An arginine on a surface loop marks this site on the target, a bacterial glutathione S-transferase domain protein. Near it lie a leucine, a short helical stretch and a second loop carrying a tyrosine and a proline. The binder was a 120-residue nanobody. Nothing here was measured: every structure and outcome came from computational prediction.

Target sequence: MDEPIYKILADAAYEAAKSEGRFLGTSDDLRDGFIHFSAGHQVAETLAKHYAGQEDLVLLAIDPNRLGEALKWEESRGGDLFPHLYAPLDLDAIVAEAPLDLDDDNRHILPEGIA

Starting nanobody: EVQLVESGGGLVQAGGSLRLSCAASGFTVSGSWAYWYRQAPGKEREWVAAIAINGVTKYADSVKGRFTISRDNSKNTVYLQMNSLKPEDTAVYYCNVFRLLSDGSYPDYWGQGTQVTVSS

The two are predicted to dock like this:
């Protein structure tokens, strides 16, 4: 399996996706026209810039080989390539999940191996 | 009742063109994400093209430069213009549309498919 890509979600959004059987995107994803993901090394910056201090988040690990050509690696903030999915996310592509709890400095604690 | 009806398929010689239509009834396509998929005999369904709610379009590499997805809100229809057709494009083509409704739900709708056959 290629390296996973990651989605940060509110717990409630993930529960809603599970009850519907698929994930169509967050409100930002819907506005932008694709589902935003992060590579492993991009997760910490994404949390710091867009989710700072937020509770009740889950980190989803996604198998990119299950997404096909709808997954595009595209230039975004700072000129780096980010994975963007131009289709709904099939929940079968989720291979792991982990809670994103806050530490005493109000920073999210990442699972080992992500950086 | 919500429906998507694909049309415009048929038999065409290599190098020719077809325009597929995906006409929606029961909802408007203006606030939707729309996609085309295709499935050839004995193969898994593959994503072909997308048009996002904001109008951004994306394509599979095998069709880029030859196919164009578009949305005409006045006709409540999503199109796939297919040019420079190749025998490898032979498949049943399906449209898929998602829309955010005012109650917060995201119903997805699929058409029944339209056959495209490209002869060599």
């Amino acid at each position: 399996m290629d390296e996973p890509i990651y989605k940060i979600l509110a717990d409630a959004a993930y529960e809603a996706a599970k009850s519907e059987g698929r994930f169509l995107g967050t409100s930002d994803d819907l506005r932008d026209g694709f589902i935003h993901f992060s590579a492993g090394h991009q997760v910490a910056e994404t949390l710091a810039k867009h989710y700072a201090g937020q509770e009740d988040l889950v980190l989803l690990a996604i198998d990119p080989n299950r997404l096909g050509e709808a997954l595009k690696w595209e230039e975004s903030r700072g000129g780096d390539l980010f994975p963007h999915l131009y289709a709904p996310l099939d929940l079968d592509a989720i291979v792991a999940e982990a809670p994103l709890d806050l530490d005493d400095d109000n920073r999210h604690i990442l699972p080992e191996g992500i950086a | 009742e919500v429906q998507l009806v694909e049309s415009g398929g048929g038999l065409v010689q290599a190098g020719g063109s077809l325009r597929l239509s995906c006409a929606a009834s029961g909802f408007t396509v203006s606030g939707s994400w729309a996609y085309w998929y295709r499935q050839a005999p004995g193969k898994e369904r593959e994503w072909v093209a997308a048009i996002a709610i904001n109008g951004v379009t994306k394509y599979a590499d095998s069709v880029k430069g030859r196919f164009t997805i578009s949305r005409d809100n006045s006709k409540n229809t999503v199109y796939l213009q297919m040019n420079s057709l190749k025998p490898e494009d032979t498949a049943v083509y399906y449209c898929n549309v998602f829309r955010l409704l005012s109650d917060g739900s995201y119903p997805d709708y699929w058409g029944q498919g339209t056959q495209v056959t490209v002869s060599s």

Numbering runs sequentially along each chain, without an antibody scheme. At the start, the nanobody's CDR3 met target R22, L24 and L30, and CDR1 rested on target L30, A87 and P88. CDR2 and the adjoining framework reached target D32, G33, Y86 and the stretch from E69 to E74. A script chose the edits, all in the nanobody, and each candidate was compared with the parent sequence, the best design up to then.

## Candidate 1

V56->I + S105->R changed a CDR2 valine that grazed target Y86 and a CDR3 serine with no lasting contact. The variant was predicted to be the better binder and became the parent sequence.

I56 now also brushed target D32, and R105 reached target E20. Nanobody N54 and Y106 gained hydrogen bonds to the backbone of target R31 and R22, respectively. Extra reach and a positive charge near a glutamate may both have helped.

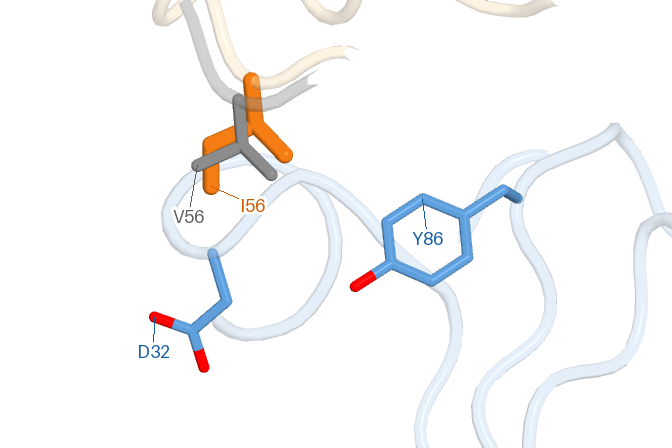
V56->I beside target D32 and Y86, with the old side chain gray, the new one orange and target residues blue. Throughout, dashed lines are the polar contacts of just the one model drawn; only those that persist from model to model count as bonds in the text.

## Candidate 2

N54->Y + P107->F replaced a CDR2 asparagine hydrogen-bonded to the backbone of target R31 and D32, and a CDR3 proline skimming target E20. The modelled complex formed less readily, so the parent sequence stayed.

Y54 only grazed target R31, and F107 found no steady partner. Nanobody Y37 and N96 gained hydrogen bonds to target R22, apparently too little to offset the loss of asparagine's bonds or proline's stiffness.

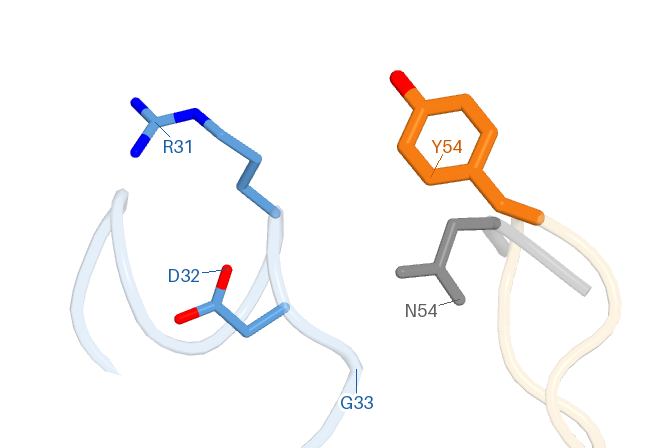
N54->Y near target R31, D32 and G33.

## Candidate 3

W33->T + L100->F altered the CDR1 tryptophan lying against target L24 and L30, and a CDR3 leucine at the edge of that same L30. The predicted grip loosened sharply, and both edits were dropped.

The variant could not be placed reliably on the target. Threonine is probably too small to cover both leucines as the indole ring did, though F100 may have contributed.

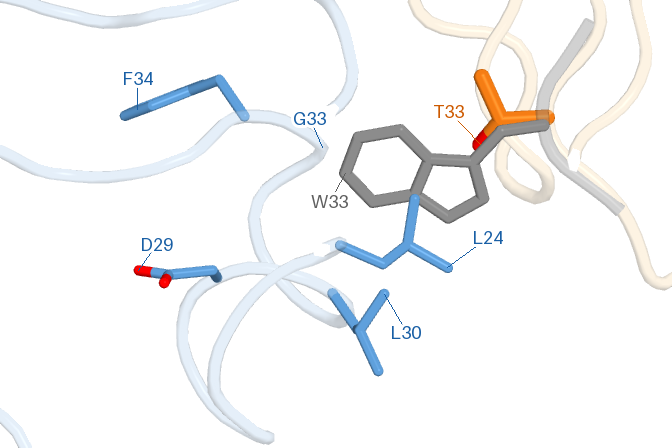
W33->T, laid onto the earlier design's pose, with target L24, L30 and F34.

## Candidate 4

W33->I + D108->I changed that tryptophan again, along with the CDR3 aspartate salt-bridged to target R22. Of the two sequences, the parent was by far the better predicted binder and was retained.

No trustworthy binding arrangement emerged. Isoleucine is hydrophobic but lacks tryptophan's broad face, and at 108 it cannot pair with a charge, so either loss could have mattered.

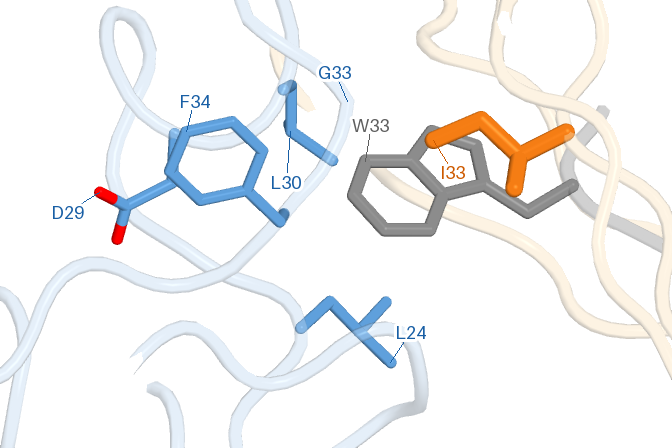
W33->I among target L24, L30 and F34.

## Candidate 5

W33->R + N96->L exchanged the tryptophan over target L24 and L30, and a CDR3 asparagine lightly touching target R22. In the prediction, the complex formed far less readily, leaving the parent sequence in place.

The placement was again uncertain. A charged group should suit a leucine patch poorly. W33 was never edited alone, but large setbacks with different partner edits pointed to it as an anchor.

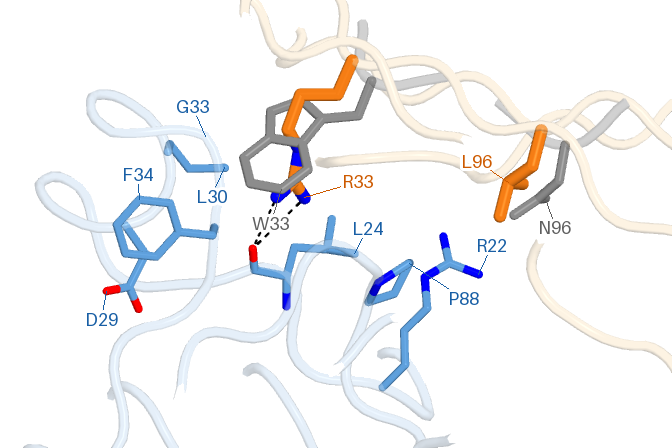
W33->R + N96->L with target R22, L24 and L30.

## Candidate 6

I56->V + F98->Y restored the valine beside target D32 and Y86, and added a hydroxyl to the CDR3 ring resting on target R22, L24 and P88. The computed grip neither tightened nor loosened appreciably, and the parent sequence stood.

Y98 kept the ring's contacts and hydrogen-bonded to target R22, while V56 touched what isoleucine had. Either both edits were nearly neutral or they cancelled.

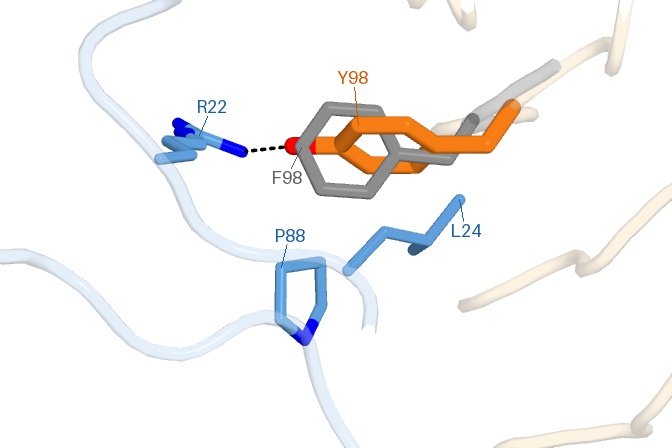
F98->Y with target R22, L24 and P88.

## Candidate 7

R105->Y + Y106->F edited neighbors in CDR3. The arginine had grazed target E20; the tyrosine had lain along target E20, R22, F23 and L24, bonding to the R22 backbone. The parent sequence was predicted to bind better and was kept.

F106 lost that bond and settled on target L24 and L30, and nanobody Y35 picked up target Y86. Y105 still brushed target E20, but without a complementary charge. Either change could explain the decline.

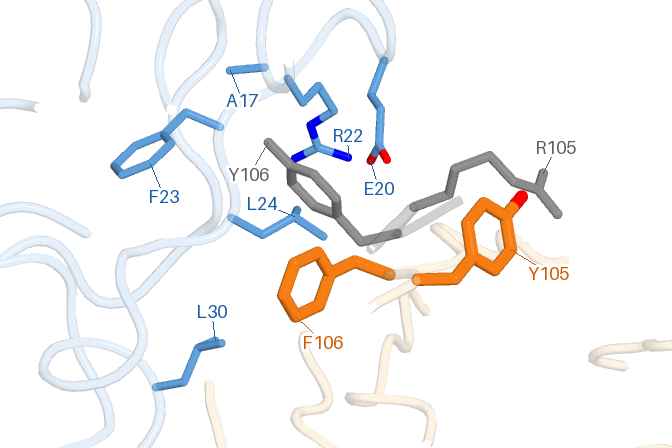
R105->Y + Y106->F with target E20, R22, F23, L24 and L30.

## Candidate 8

F98->W + Y106->D changed both CDR3 rings that contacted target R22 and L24. Complex formation was predicted to be much less favorable, and neither edit went forward.

There was no dependable model of the contacts. Aspartate would have put a negative charge near target E20 and the nonpolar L24, while tryptophan may have crowded position 98.

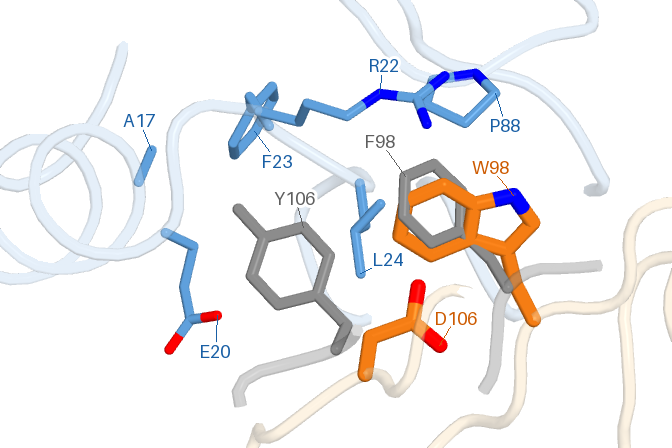
F98->W + Y106->D with target E20, R22, L24 and P88.

## Candidate 9

N54->L + Y59->F changed two CDR2 residues, the asparagine bonded to the backbone of target R31 and D32, and a tyrosine whose backbone bonded to target K72. The modelled grip loosened, so the parent sequence remained.

F59 preserved the backbone bond, whereas L54, like tyrosine earlier, merely brushed target R31. Since leucine is close to asparagine in size, lost polarity seemed the likelier cause.

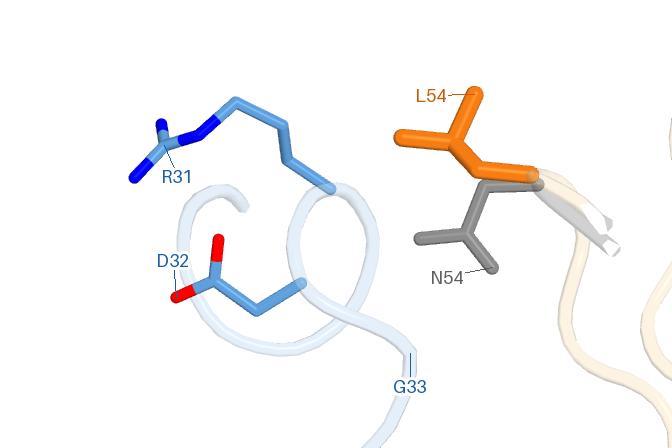
N54->L beside target R31, D32 and G33.

## Candidate 10

F98->M + Y106->L put aliphatic side chains in place of the rings around target R22 and L24. Neither sequence was clearly the better predicted binder, and the parent was retained.

M98 held only target L24, and L106 lay on target L24 and L30. An unfavorable approach of nanobody E46 to target E69 also disappeared. Hydrophobic cover of L24 may have sufficed, which argued against either ring, or the Y106 hydrogen bond, being indispensable.

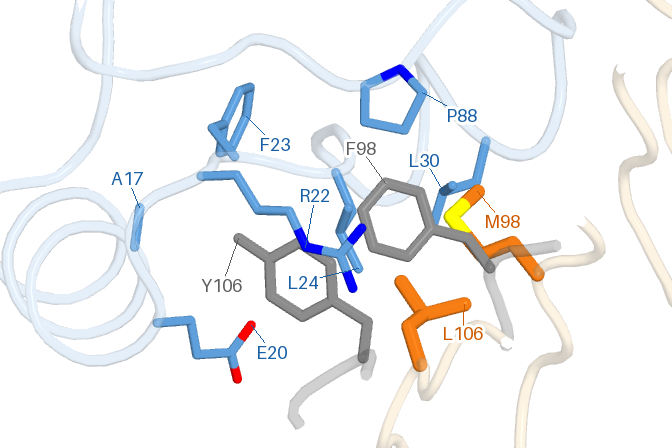
F98->M + Y106->L with target R22, L24, L30 and P88.

## Candidate 11

K58->A + D108->E shortened a CDR2 lysine that salt-bridged to target E74 and leaned on target Y86, and lengthened the acid paired with target R22. The complex was predicted to form more readily, and this became the parent sequence.

E108 kept its salt bridge and also lay against the arginine. A58 gave up its bridge but still met target Y86, now joined by the ring of framework W47. Nanobody Y106 lost its bond to the target R22 backbone. Closer packing plausibly outweighed these losses; exposed salt bridges are often worth little.

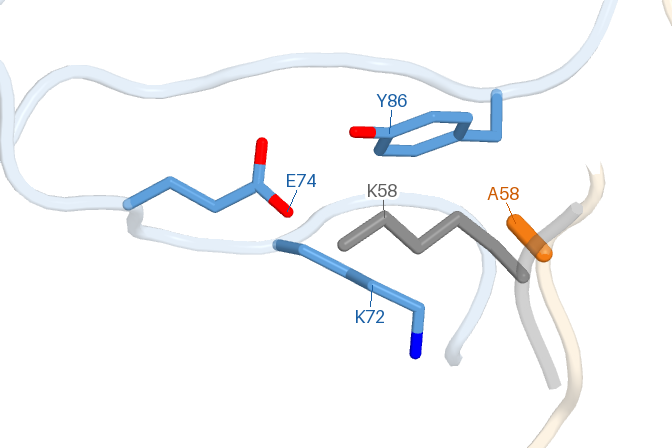
K58->A with target K72, E74 and Y86.

## Candidate 12

Y35->D + Y106->W replaced the CDR1 tyrosine on target A87 and P88, and the CDR3 tyrosine, by then resting on target L24 and bonded to its backbone. The expected grip loosened greatly, and the edits were discarded.

D35 made only glancing contacts, and W106 touched target L24 without the bond. Nanobody W33 gained contacts with target F34, Y86 and A87, while W47 lost its bond to the target Y86 backbone. Putting a charge on a nonpolar patch may have unsettled the interface.

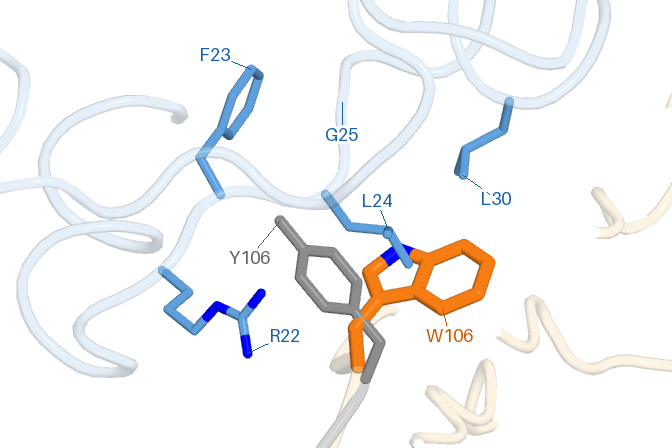
Y106->W with target R22, F23, L24 and L30.

## Candidate 13

A52->S + R99->I changed a CDR2 alanine sitting against target G33 and a CDR3 arginine with no steady partner. The variant was the better predicted binder of the two and took over as the parent sequence.

S52 touched target G33 only lightly, I99 made no lasting contact, and nanobody Y106 regained its bond to the target R22 backbone. The edited residues' contacts did not explain the gain; an indirect effect on CDR3's shape was possible.

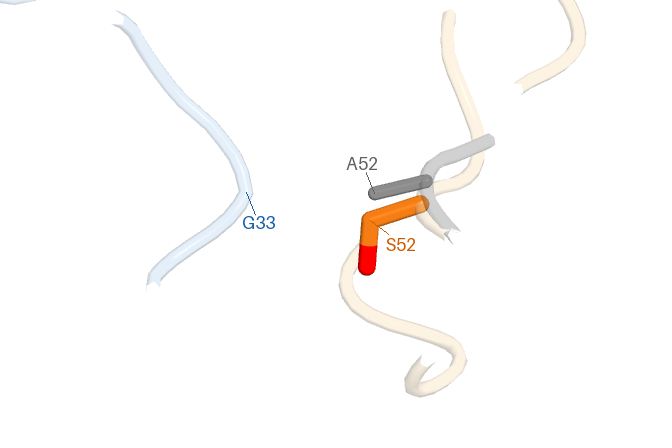
A52->S beside target G33.

## Candidate 14

S52->N + I99->V enlarged the serine skimming target G33 and trimmed the isoleucine that lay clear of the target. The computed complex formed less readily, and the parent sequence held.

N52 pressed more fully on target G33, and V99 stayed out of contact. However, nanobody F98 lost its packing with target R22, and R105 and Y106 lost theirs with target E20. Either edit might have nudged CDR3 away.

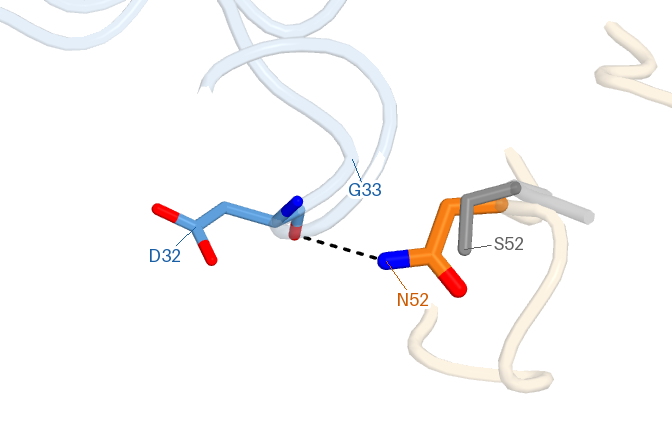
S52->N near target D32 and G33.

## Candidate 15

Y35->M + A58->Y removed the ring on target A87 and P88, and placed one where alanine met target Y86. The predicted grip slackened considerably, so neither edit was kept.

The model gave no reliable placement. Methionine lacks the flat face that suits proline, and tyrosine at 58 may have crowded the space beside target Y86.

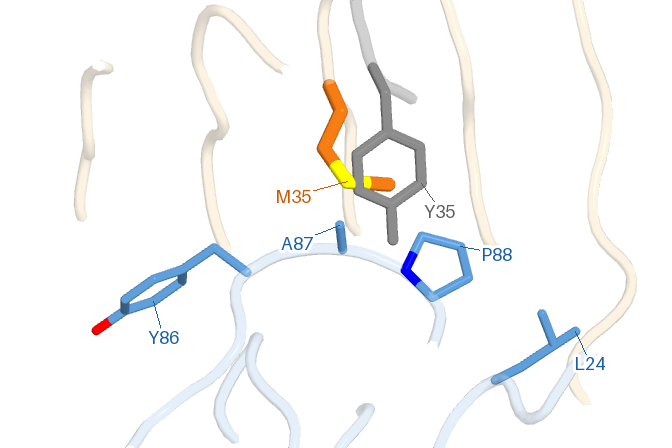
Y35->M with target Y86, A87 and P88.

## Candidate 16

Y35->W + E108->Y enlarged the ring on target A87 and P88, and replaced the glutamate paired with target R22. The parent sequence was predicted to be much the better binder and stayed.

W35 kept those contacts and bonded to the target Y86 backbone; Y108 lay against target R22 without a salt bridge. Nanobody W33 moved from target L24 toward G33 and F34, and F98 lost target R22 and P88. The bulkier ring may have displaced its neighbors, compounding the lost charge pair.

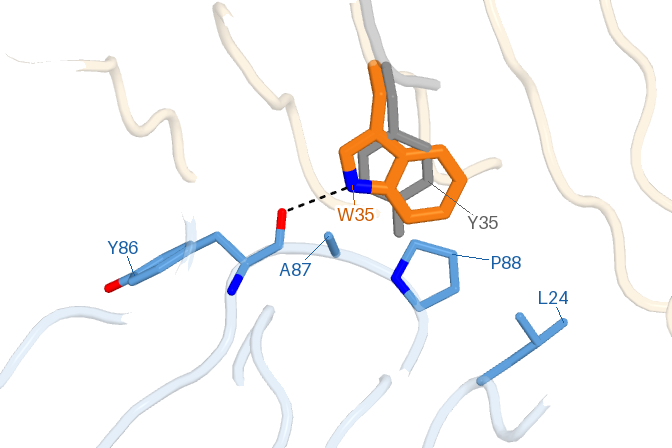
Y35->W with target L24, Y86, A87 and P88.

## Candidate 17

F98->K + Y106->H swapped the phenylalanine on target R22, L24 and P88, and the tyrosine along target E20 to L24. The modelled complex formed far less readily, and the parent sequence was unchanged.

The variant's position could not be established. Lysine would have brought like charge toward target R22, and both replacements offered poorer hydrophobic cover for target L24.

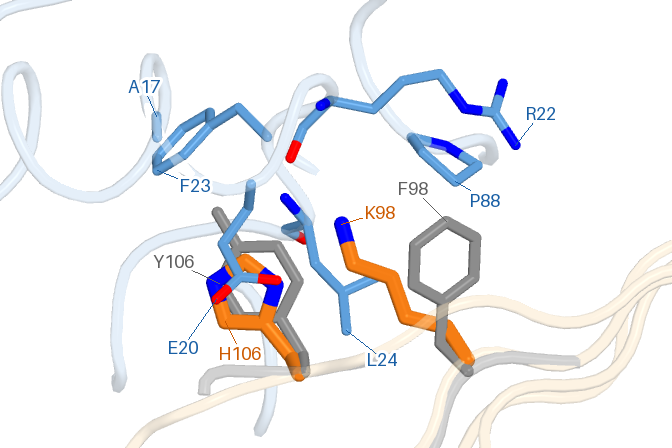
F98->K + Y106->H, laid onto the earlier design's pose, with target E20, R22, L24 and P88.

## What the target asked of a binder

The best design was candidate 13, carrying A52->S + V56->I + K58->A + R99->I + S105->R + D108->E. It was predicted to bind far better than the start, with a confidently modelled interface.

Final nanobody: EVQLVESGGGLVQAGGSLRLSCAASGFTVSGSWAYWYRQAPGKEREWVAAISINGITAYADSVKGRFTISRDNSKNTVYLQMNSLKPEDTAVYYCNVFILLSDGRYPEYWGQGTQVTVSS

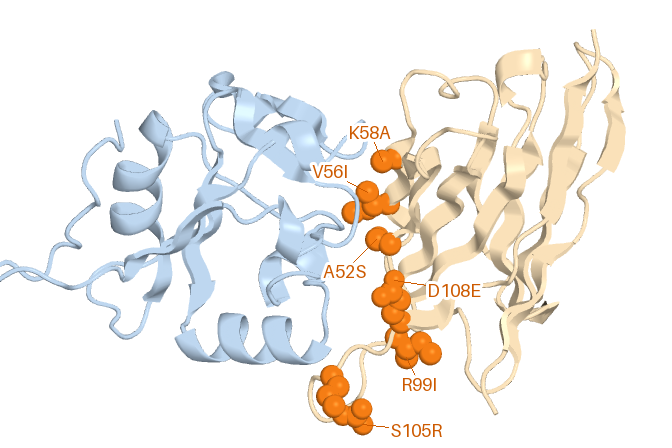
The whole final complex, target pale blue and nanobody pale orange, with side chains that differ from the start as orange spheres.

Because edits came in pairs, preferences at single positions remained inferences. The predictions favored a hydrophobic core of nanobody W33 over target L24 and L30, and Y35 over target A87 and P88. Positions 98 and 106 did best covering target L24 with phenylalanine and tyrosine, although methionine and leucine together were tolerated. Framework W47, never edited, lay across target E69, A70, K72 and Y86.

Around that core, the predictions favored an acid at nanobody 108 for target R22, arginine at 105 near target E20, asparagine at 54 for the backbone around target R31, and small side chains at 52 and 58. They argued against shrinking W33, putting charge at 33, 35, 98 or 106, forcing tryptophan into 35, 98 or 106, and trading the polar side chains at 54 and 108 for hydrophobic ones.